# Mutations at the interface of a nanobody with a YecA family protein

Target, a YecA family protein from Halopseudomonas (possibly a single domain of it): MHVFGIVLEDGEEGFFEDEHPRYLFLYEGLLSEVAEKLSVPALKSFDGFSKAEEIANENADSNDTIAWLSAYNDARDSCEPVWFDASEALGAVMPIKESIQQSLDESPDDNIEYLIESLEVLIEILASANERKSKFCMALM

Starting binder, a 115-residue nanobody (VHH): QVQLVESGGALVQPGGSLRLSCAASGFTGRFEASRWYRQAPGKEREWVAGMLYDGSRTSYEDSVKGRFTISRDDARNTVYLQMNSLKPEDTAVYYCNVEAVEDYWGQGTQVTVSS

Predicted complex (target, then binder):
């Protein structure tokens, strides 16, 4: 089971529960489509471990999630993360959330409602990181 | 709210082909994994084929390799199993399983391979 979580450079906790980053993983395609339409960076573009993902994909059986996660964690130990400014991410995620909220208002969907909650929590985490001057990255886990 | 509906099961002669479909409704994200299982009378359900979220990582049970192909149409939110060179031992109820926010199962579609 994959999640798309957040890593803070100063070591503070990101998400306290796996459900929110689970929704960020499941809806990555929608988030990227909306970002493209709005001409803002996609949330995926803040992934700090894309290199480790490439290594894991080359070294693990496609149906073996445990082996993939082990290969990915090993690769993460050998890769420096790419760090990003939280202010840049806020500039992207806030408009993305607003656009999805408008679509939800027109066509209700409980899963999309929870995705919006997940984005709100992410915005809170990013705003706190920005205030502390901590950099961040997203990470597939 | 999420529902999976399998279709395409039929009676077919040995050597024939079928394509099973698994249409998902009530979910607009991507699937973490898509899988086909089958259960023959009096036997335990067994895994047949799997595909991860990126569509490029597929795997198959040894007895179906080279004959069956799992695939996906993202626009229709539908998973397929193309079954070629069918044998009597492929006779089973075929089940679709997808992993998303939870694990979801269809009700199954009957495939019978007989003369």
């Amino acid at each position: 089971m994959h999640v798309f979580g957040i890593v803070l450079e100063d070591g503070e906790e990101g998400f306290f529960e796996d459900e929110h980053p689970r929704y960020l993983f499941l809806y990555e395609g929608l988030l990227s489509e909306v970002a493209e339409k709005l001409s803002v960076p996609a949330l995926k573009s803040f992934d700090g471990f894309s290199k480790a993902e490439e290594i894991a994909n080359e070294n693990a059986d496609s149906n073996d999630t445990i082996a993939w996660l082990s290969a990915y964690n090993d690769a993460r130990d050998s890769c420096e993360p790419v760090w990003f400014d939280a202010s840049e991410a806020l500039g992207a995620v806030m408009p993305i959330k607003e656009s999805i909220q408008q679509s939800l208002d027109e066509s209700p969907d409980d899963n999309i409602e929870y995705l919006i909650e997940s984005l709100e929590v992410l915005i809170e985490i990013l705003a706190s990181a920005n205030e502390r001057k901590s950099k961040f990255c997203m990470a597939l886990m | 709210q999420v529902q999976l509906v399998e279709s395409g099961g039929a009676l077919v002669q040995p050597g024939g082909s079928l394509r099973l479909s698994c249409a998902a409704s009530g979910f607009t994200g991507r699937f973490e994994a898509s899988r086909w299982y089958r259960q023959a009378p009096g036997k335990e359900r067994e895994w047949v084929a799997g595909m991860l979220y990126d569509g490029s990582r597929t795997s198959y049970e040894d007895s179906v390799k080279g004959r069956f192909t799992i695939s996906r149409d993202d626009a229709r939110n539908t998973v397929y199993l193309q079954m070629n060179s069918l044998k009597p031992e492929d006779t089973a109820v075929y089940y679709c399983n997808v992993e998303a926010v939870e694990d979801y199962w269809g009700q199954g579609t009957q495939v019978t391979v007989s003369s």

The site centred on a helical stretch of the target bearing R22, Y23, F25, L26 and Y27, together with its N-terminal M1 and H2. The binder's CDR1 lay across this surface, CDR2 touched target H2 and F25, and CDR3 met target R22 and Y23. Residues are numbered sequentially along each chain. All structures and outcomes below were predicted computationally, and none was verified by experiment.

## The CDR loops around the target helix

The first mutant carried A100W in CDR3, where the alanine's backbone had hydrogen-bonded to target R22. Predicted binding was weaker, and the starting design remained the current lead. The tryptophan kept that bond and reached target L26, while binder T28 gained contact with target Y27 and binder L52 with target T65. However, binder F27 came away from target Y27, so accommodating the large ring may have cost more than it returned.

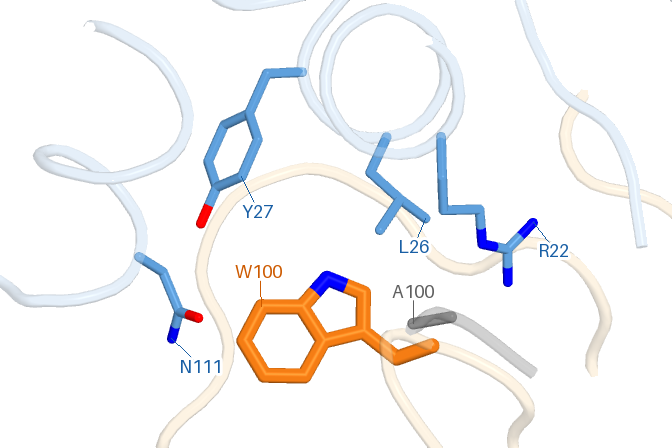
A100W is shown with the old side chain in gray, the new one in orange, and target R22, L26, Y27 and N111 in blue. In every panel, a dashed line is a polar contact in that particular model; the text follows the consensus of the predictions, so the two can differ.

G29H replaced a CDR1 glycine that had only grazed target L26 and Y27. Computed binding went down, and the mutation was dropped. The histidine lay against both residues and hydrogen-bonded to target Y27, but binder F27 again lost its packing on that tyrosine. The new contacts may have displaced a more useful one.

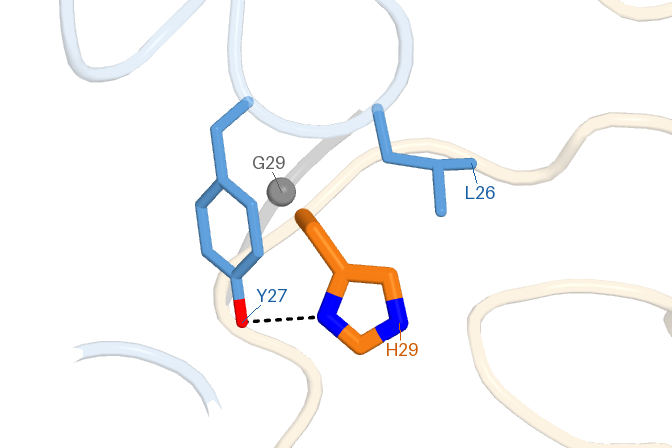
G29H is shown beside target L26 and Y27.

G26E in CDR1 was paired with R57W in CDR2. The glycine had brushed target N111, and the arginine target S62 and W68. Predicted binding was far weaker, so neither was kept. The mutant could not be placed reliably on the target, leaving the cause unresolved.

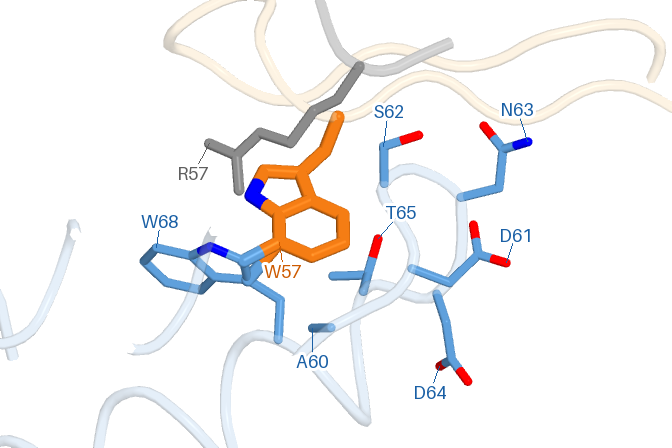
R57W is shown with target residues A60 to T65 and W68.

The next mutant combined R30L and A100Y. Binder R30 had rested on target F25 and L26 and hydrogen-bonded to both backbones, while the A100 backbone had bonded to target R22. Computed binding fell sharply, and the current lead stood. No dependable complex emerged. Leucine cannot supply arginine's side-chain hydrogen bonds, but added bulk at position 100 could also have been responsible.

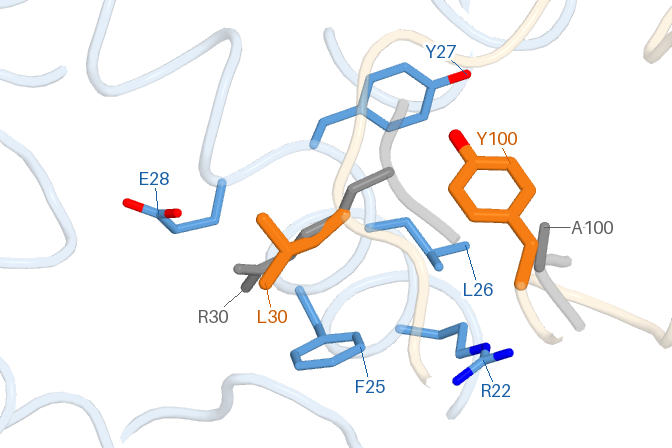
R30L and A100Y are shown with target R22 and F25 to E28.

## CDR1 position 27 and the CDR2 flank

F27Y added a hydroxyl to the binder ring that had lain against target L26 and Y27. Predicted binding was improved, and this mutant became the current lead. The new tyrosine packed only against target Y27, and binder E99 lost its salt bridge to target R22. In CDR2, binder L52 now met target T65, and binder R57 met target W68. The gain may have reflected a shift in the nanobody's seating, since no hydrogen bond from the hydroxyl to the target appeared.

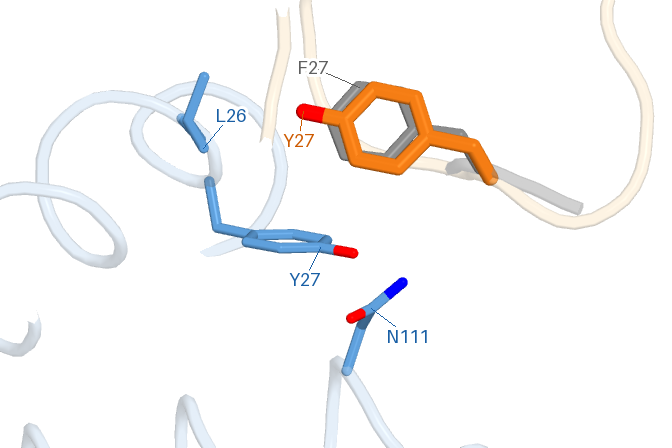
Binder mutation F27Y is shown with target L26, Y27 and N111.

On this background, Y27D and Y53W were introduced together. Binder Y27 had touched target Y27, and binder Y53 had covered target H2 and F25. The pair was far inferior by the score and was discarded. Its placement was uncertain; losing the ring at position 27 and crowding at position 53 were both plausible causes.

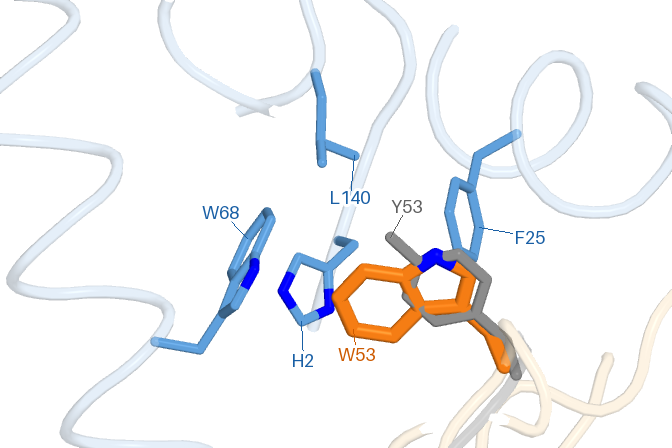
Y53W is shown among target H2, F25, W68 and L140.

Y53I, which replaced the same ring over target H2 and F25, came with E99Y at a CDR3 glutamate now only skimming target M1 and R22. Predicted binding was greatly reduced, and the current lead was retained. No clear binding mode was found. Branched isoleucine might have fitted poorly where a flat ring had been, but its effect was inseparable from that of E99Y.

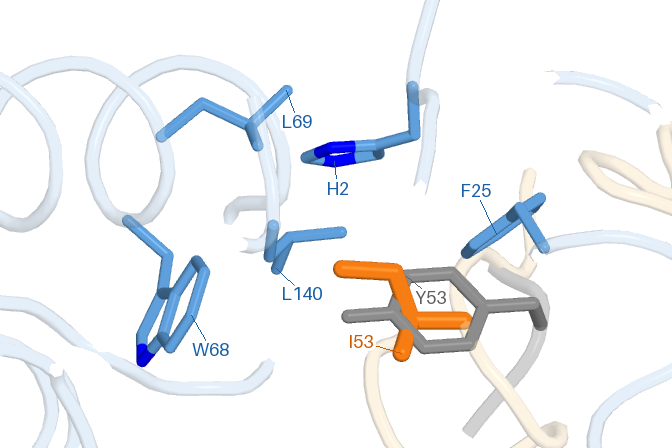
Y53I is shown with target H2, F25, W68, L69 and L140.

R57V shortened the CDR2 side chain that had leaned on target W68. Computed binding went down, so arginine stayed. The valine instead touched target N57 and A60, binder L52 moved from target T65 to S62, and binder R35 and W47 picked up target N63. These contacts apparently did not compensate for leaving target W68, which a long, flexible side chain may reach more readily.

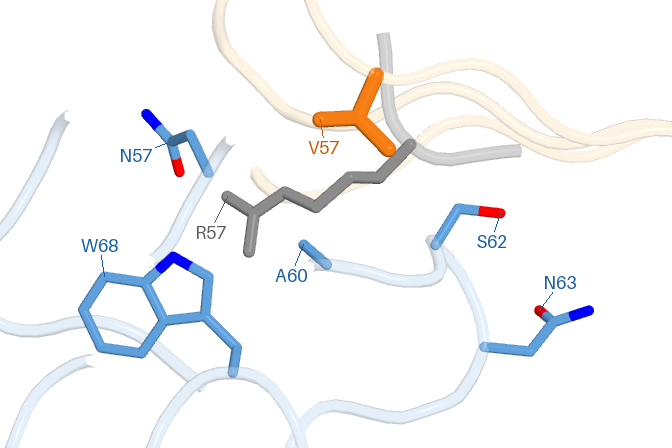
R57V is shown with target N57, A60, S62, N63 and W68.

## Central CDR1 and the CDR2 rim

E32R reversed a charge in CDR1. The glutamate had formed a salt bridge with target R22, hydrogen-bonded to the backbone and side chain of target H2, and nestled against target M1, H2 and F25. Predicted binding was much weaker, and the mutation was rejected. No reliable complex was obtained, probably because arginine removed these polar pairings and brought a positive charge near target R22.

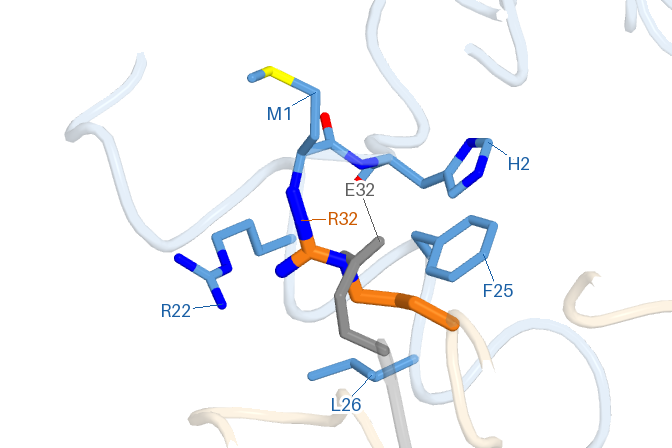
E32R is shown with target M1, H2, R22, F25 and L26.

G29Y put a large ring on the binder glycine bordering target L26 and Y27. Computed binding dropped steeply, and glycine was retained. The mutant's contacts could not be assigned, but together with G29H the result suggested little room for a ring here.

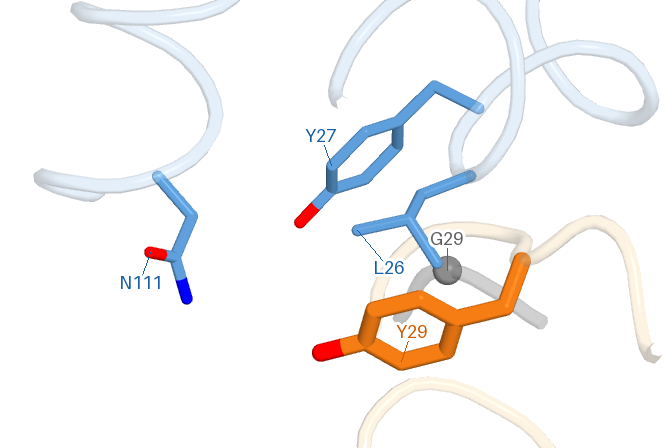
G29Y is shown near target L26, Y27 and N111.

Y27T and R57Y changed the binder residues resting on target Y27 and W68, respectively. This mutant was far inferior by the score and was not carried forward. It had no trustworthy placement. As with Y27D, lost aromatic packing was a possible cause that the accompanying mutation obscured.

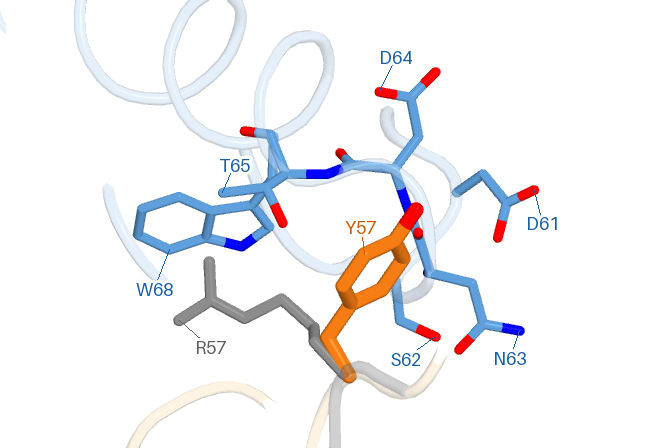
R57Y is shown overlaid on the earlier design's pose, with target D61 to T65 and W68.

S56D introduced a negative charge at a CDR2 serine in glancing contact with target S62 and N63. Predicted binding was essentially unchanged, and the current lead kept its serine. The aspartate merely brushed target S62, consistent with a peripheral position.

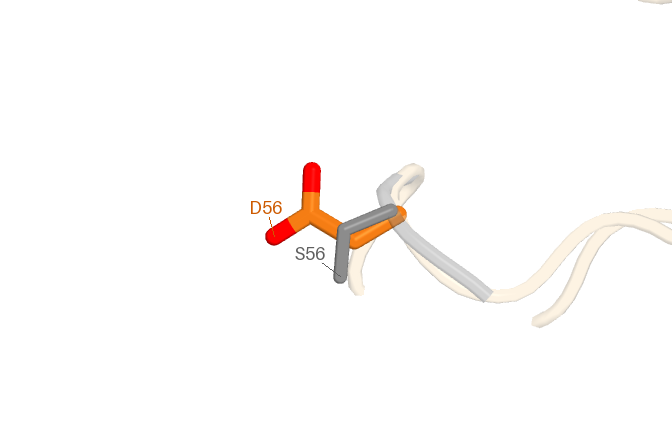
S56D is shown with no target residue near enough to be drawn.

## CDR1 and CDR3 along the helix

E32L and A100L placed leucines at two binder positions bonded to target R22, one through a salt bridge and the other through its backbone. Computed binding went down greatly, and both were dropped. The complex could not be modelled with confidence. Leucine's inability to replace the glutamate's bonds to target H2 and R22 was a likely factor, although A100L may have contributed.

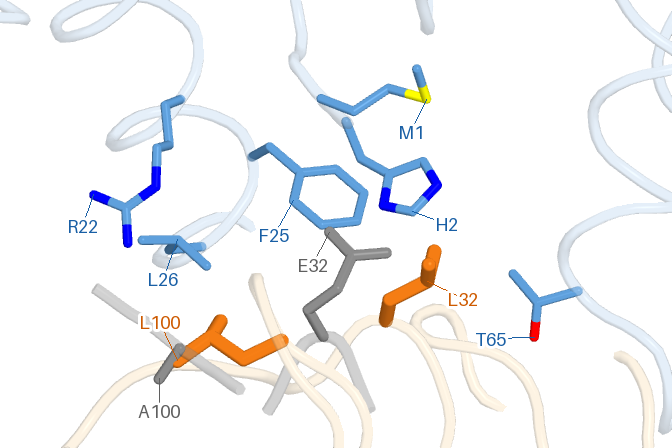
E32L and A100L are shown with target M1, H2, R22, F25, L26 and T65.

E32F was combined with E99D. Binder E32 had bonded to target H2 and R22, whereas binder E99 had scarcely reached target M1 and R22. Predicted binding was far weaker, leaving the current lead in place. Again no credible arrangement emerged. The result fitted a need for the carboxylate at position 32, without excluding a cost from shortening residue 99.

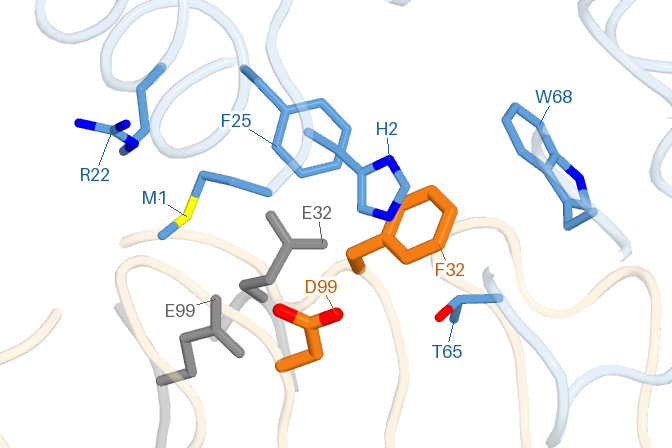
E32F and E99D are shown with target M1, H2, R22, F25, T65 and W68.

Y27W and V101L enlarged the binder residues that had touched target Y27 and Y23, respectively. Predicted binding was stronger, and the mutant became the current lead. Binder W27 spanned target L26, Y27 and N111, and binder L101 reached target L26 as well as Y23. Binder T28 gained hydrogen bonds to target Y27 and D109, while binder Y53 lost contact with target H2. Fuller burial of the helix's nonpolar face was a likely reason, though neither mutation could be credited alone.

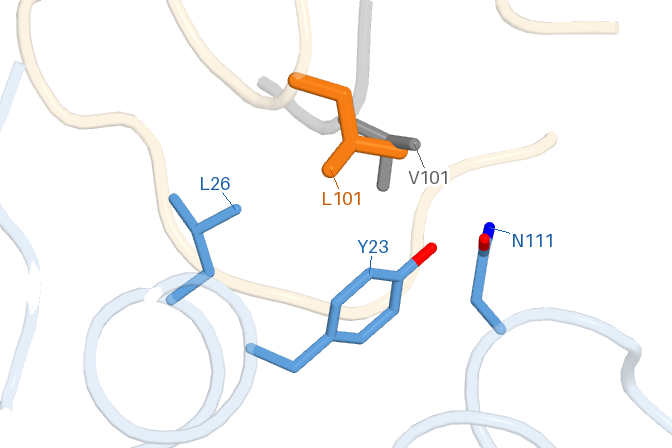
V101L is shown with target Y23, L26 and N111.

## The interface as a whole

The best design differed from the start by F27W and V101L. Its predicted binding was far stronger than that of the starting nanobody, and its interface was modelled with moderate confidence.

Final binder: QVQLVESGGALVQPGGSLRLSCAASGWTGRFEASRWYRQAPGKEREWVAGMLYDGSRTSYEDSVKGRFTISRDDARNTVYLQMNSLKPEDTAVYYCNVEALEDYWGQGTQVTVSS

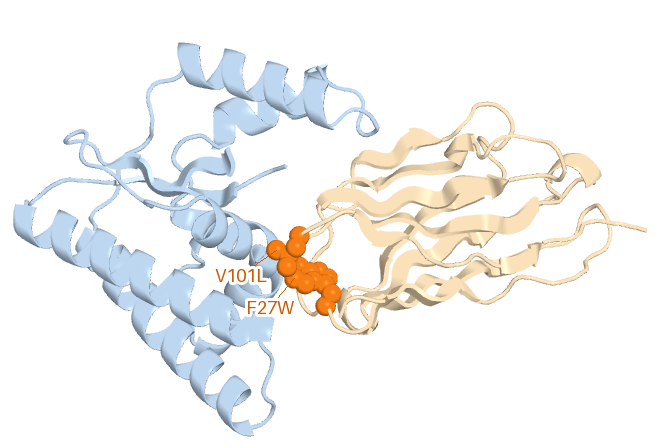
The final complex is shown with the target in pale blue, the binder in pale orange, and side chains that differ from the start as orange spheres.

The predictions favored covering target Y23, L26 and Y27 with a large aromatic residue at binder position 27 and an aliphatic one at 101, with tryptophan and leucine the best pair tried. They also favored glutamate at 32, facing target H2 and R22. Binder T28 and R30 added hydrogen bonds and binder Y53 covered target F25, although none of these was changed alone. At binder position 57, near target W68, arginine was preferred to valine.

The predictions argued against replacing binder E32 or placing bulky rings at positions 29 and 100. Removing the ring at 27 or altering binder Y53 also looked unfavorable, though only in double mutants. Several mutants gained contacts yet lost predicted binding, and the favored additions were those that preserved aromatic packing on target Y27 and the reach of CDR2 to target W68.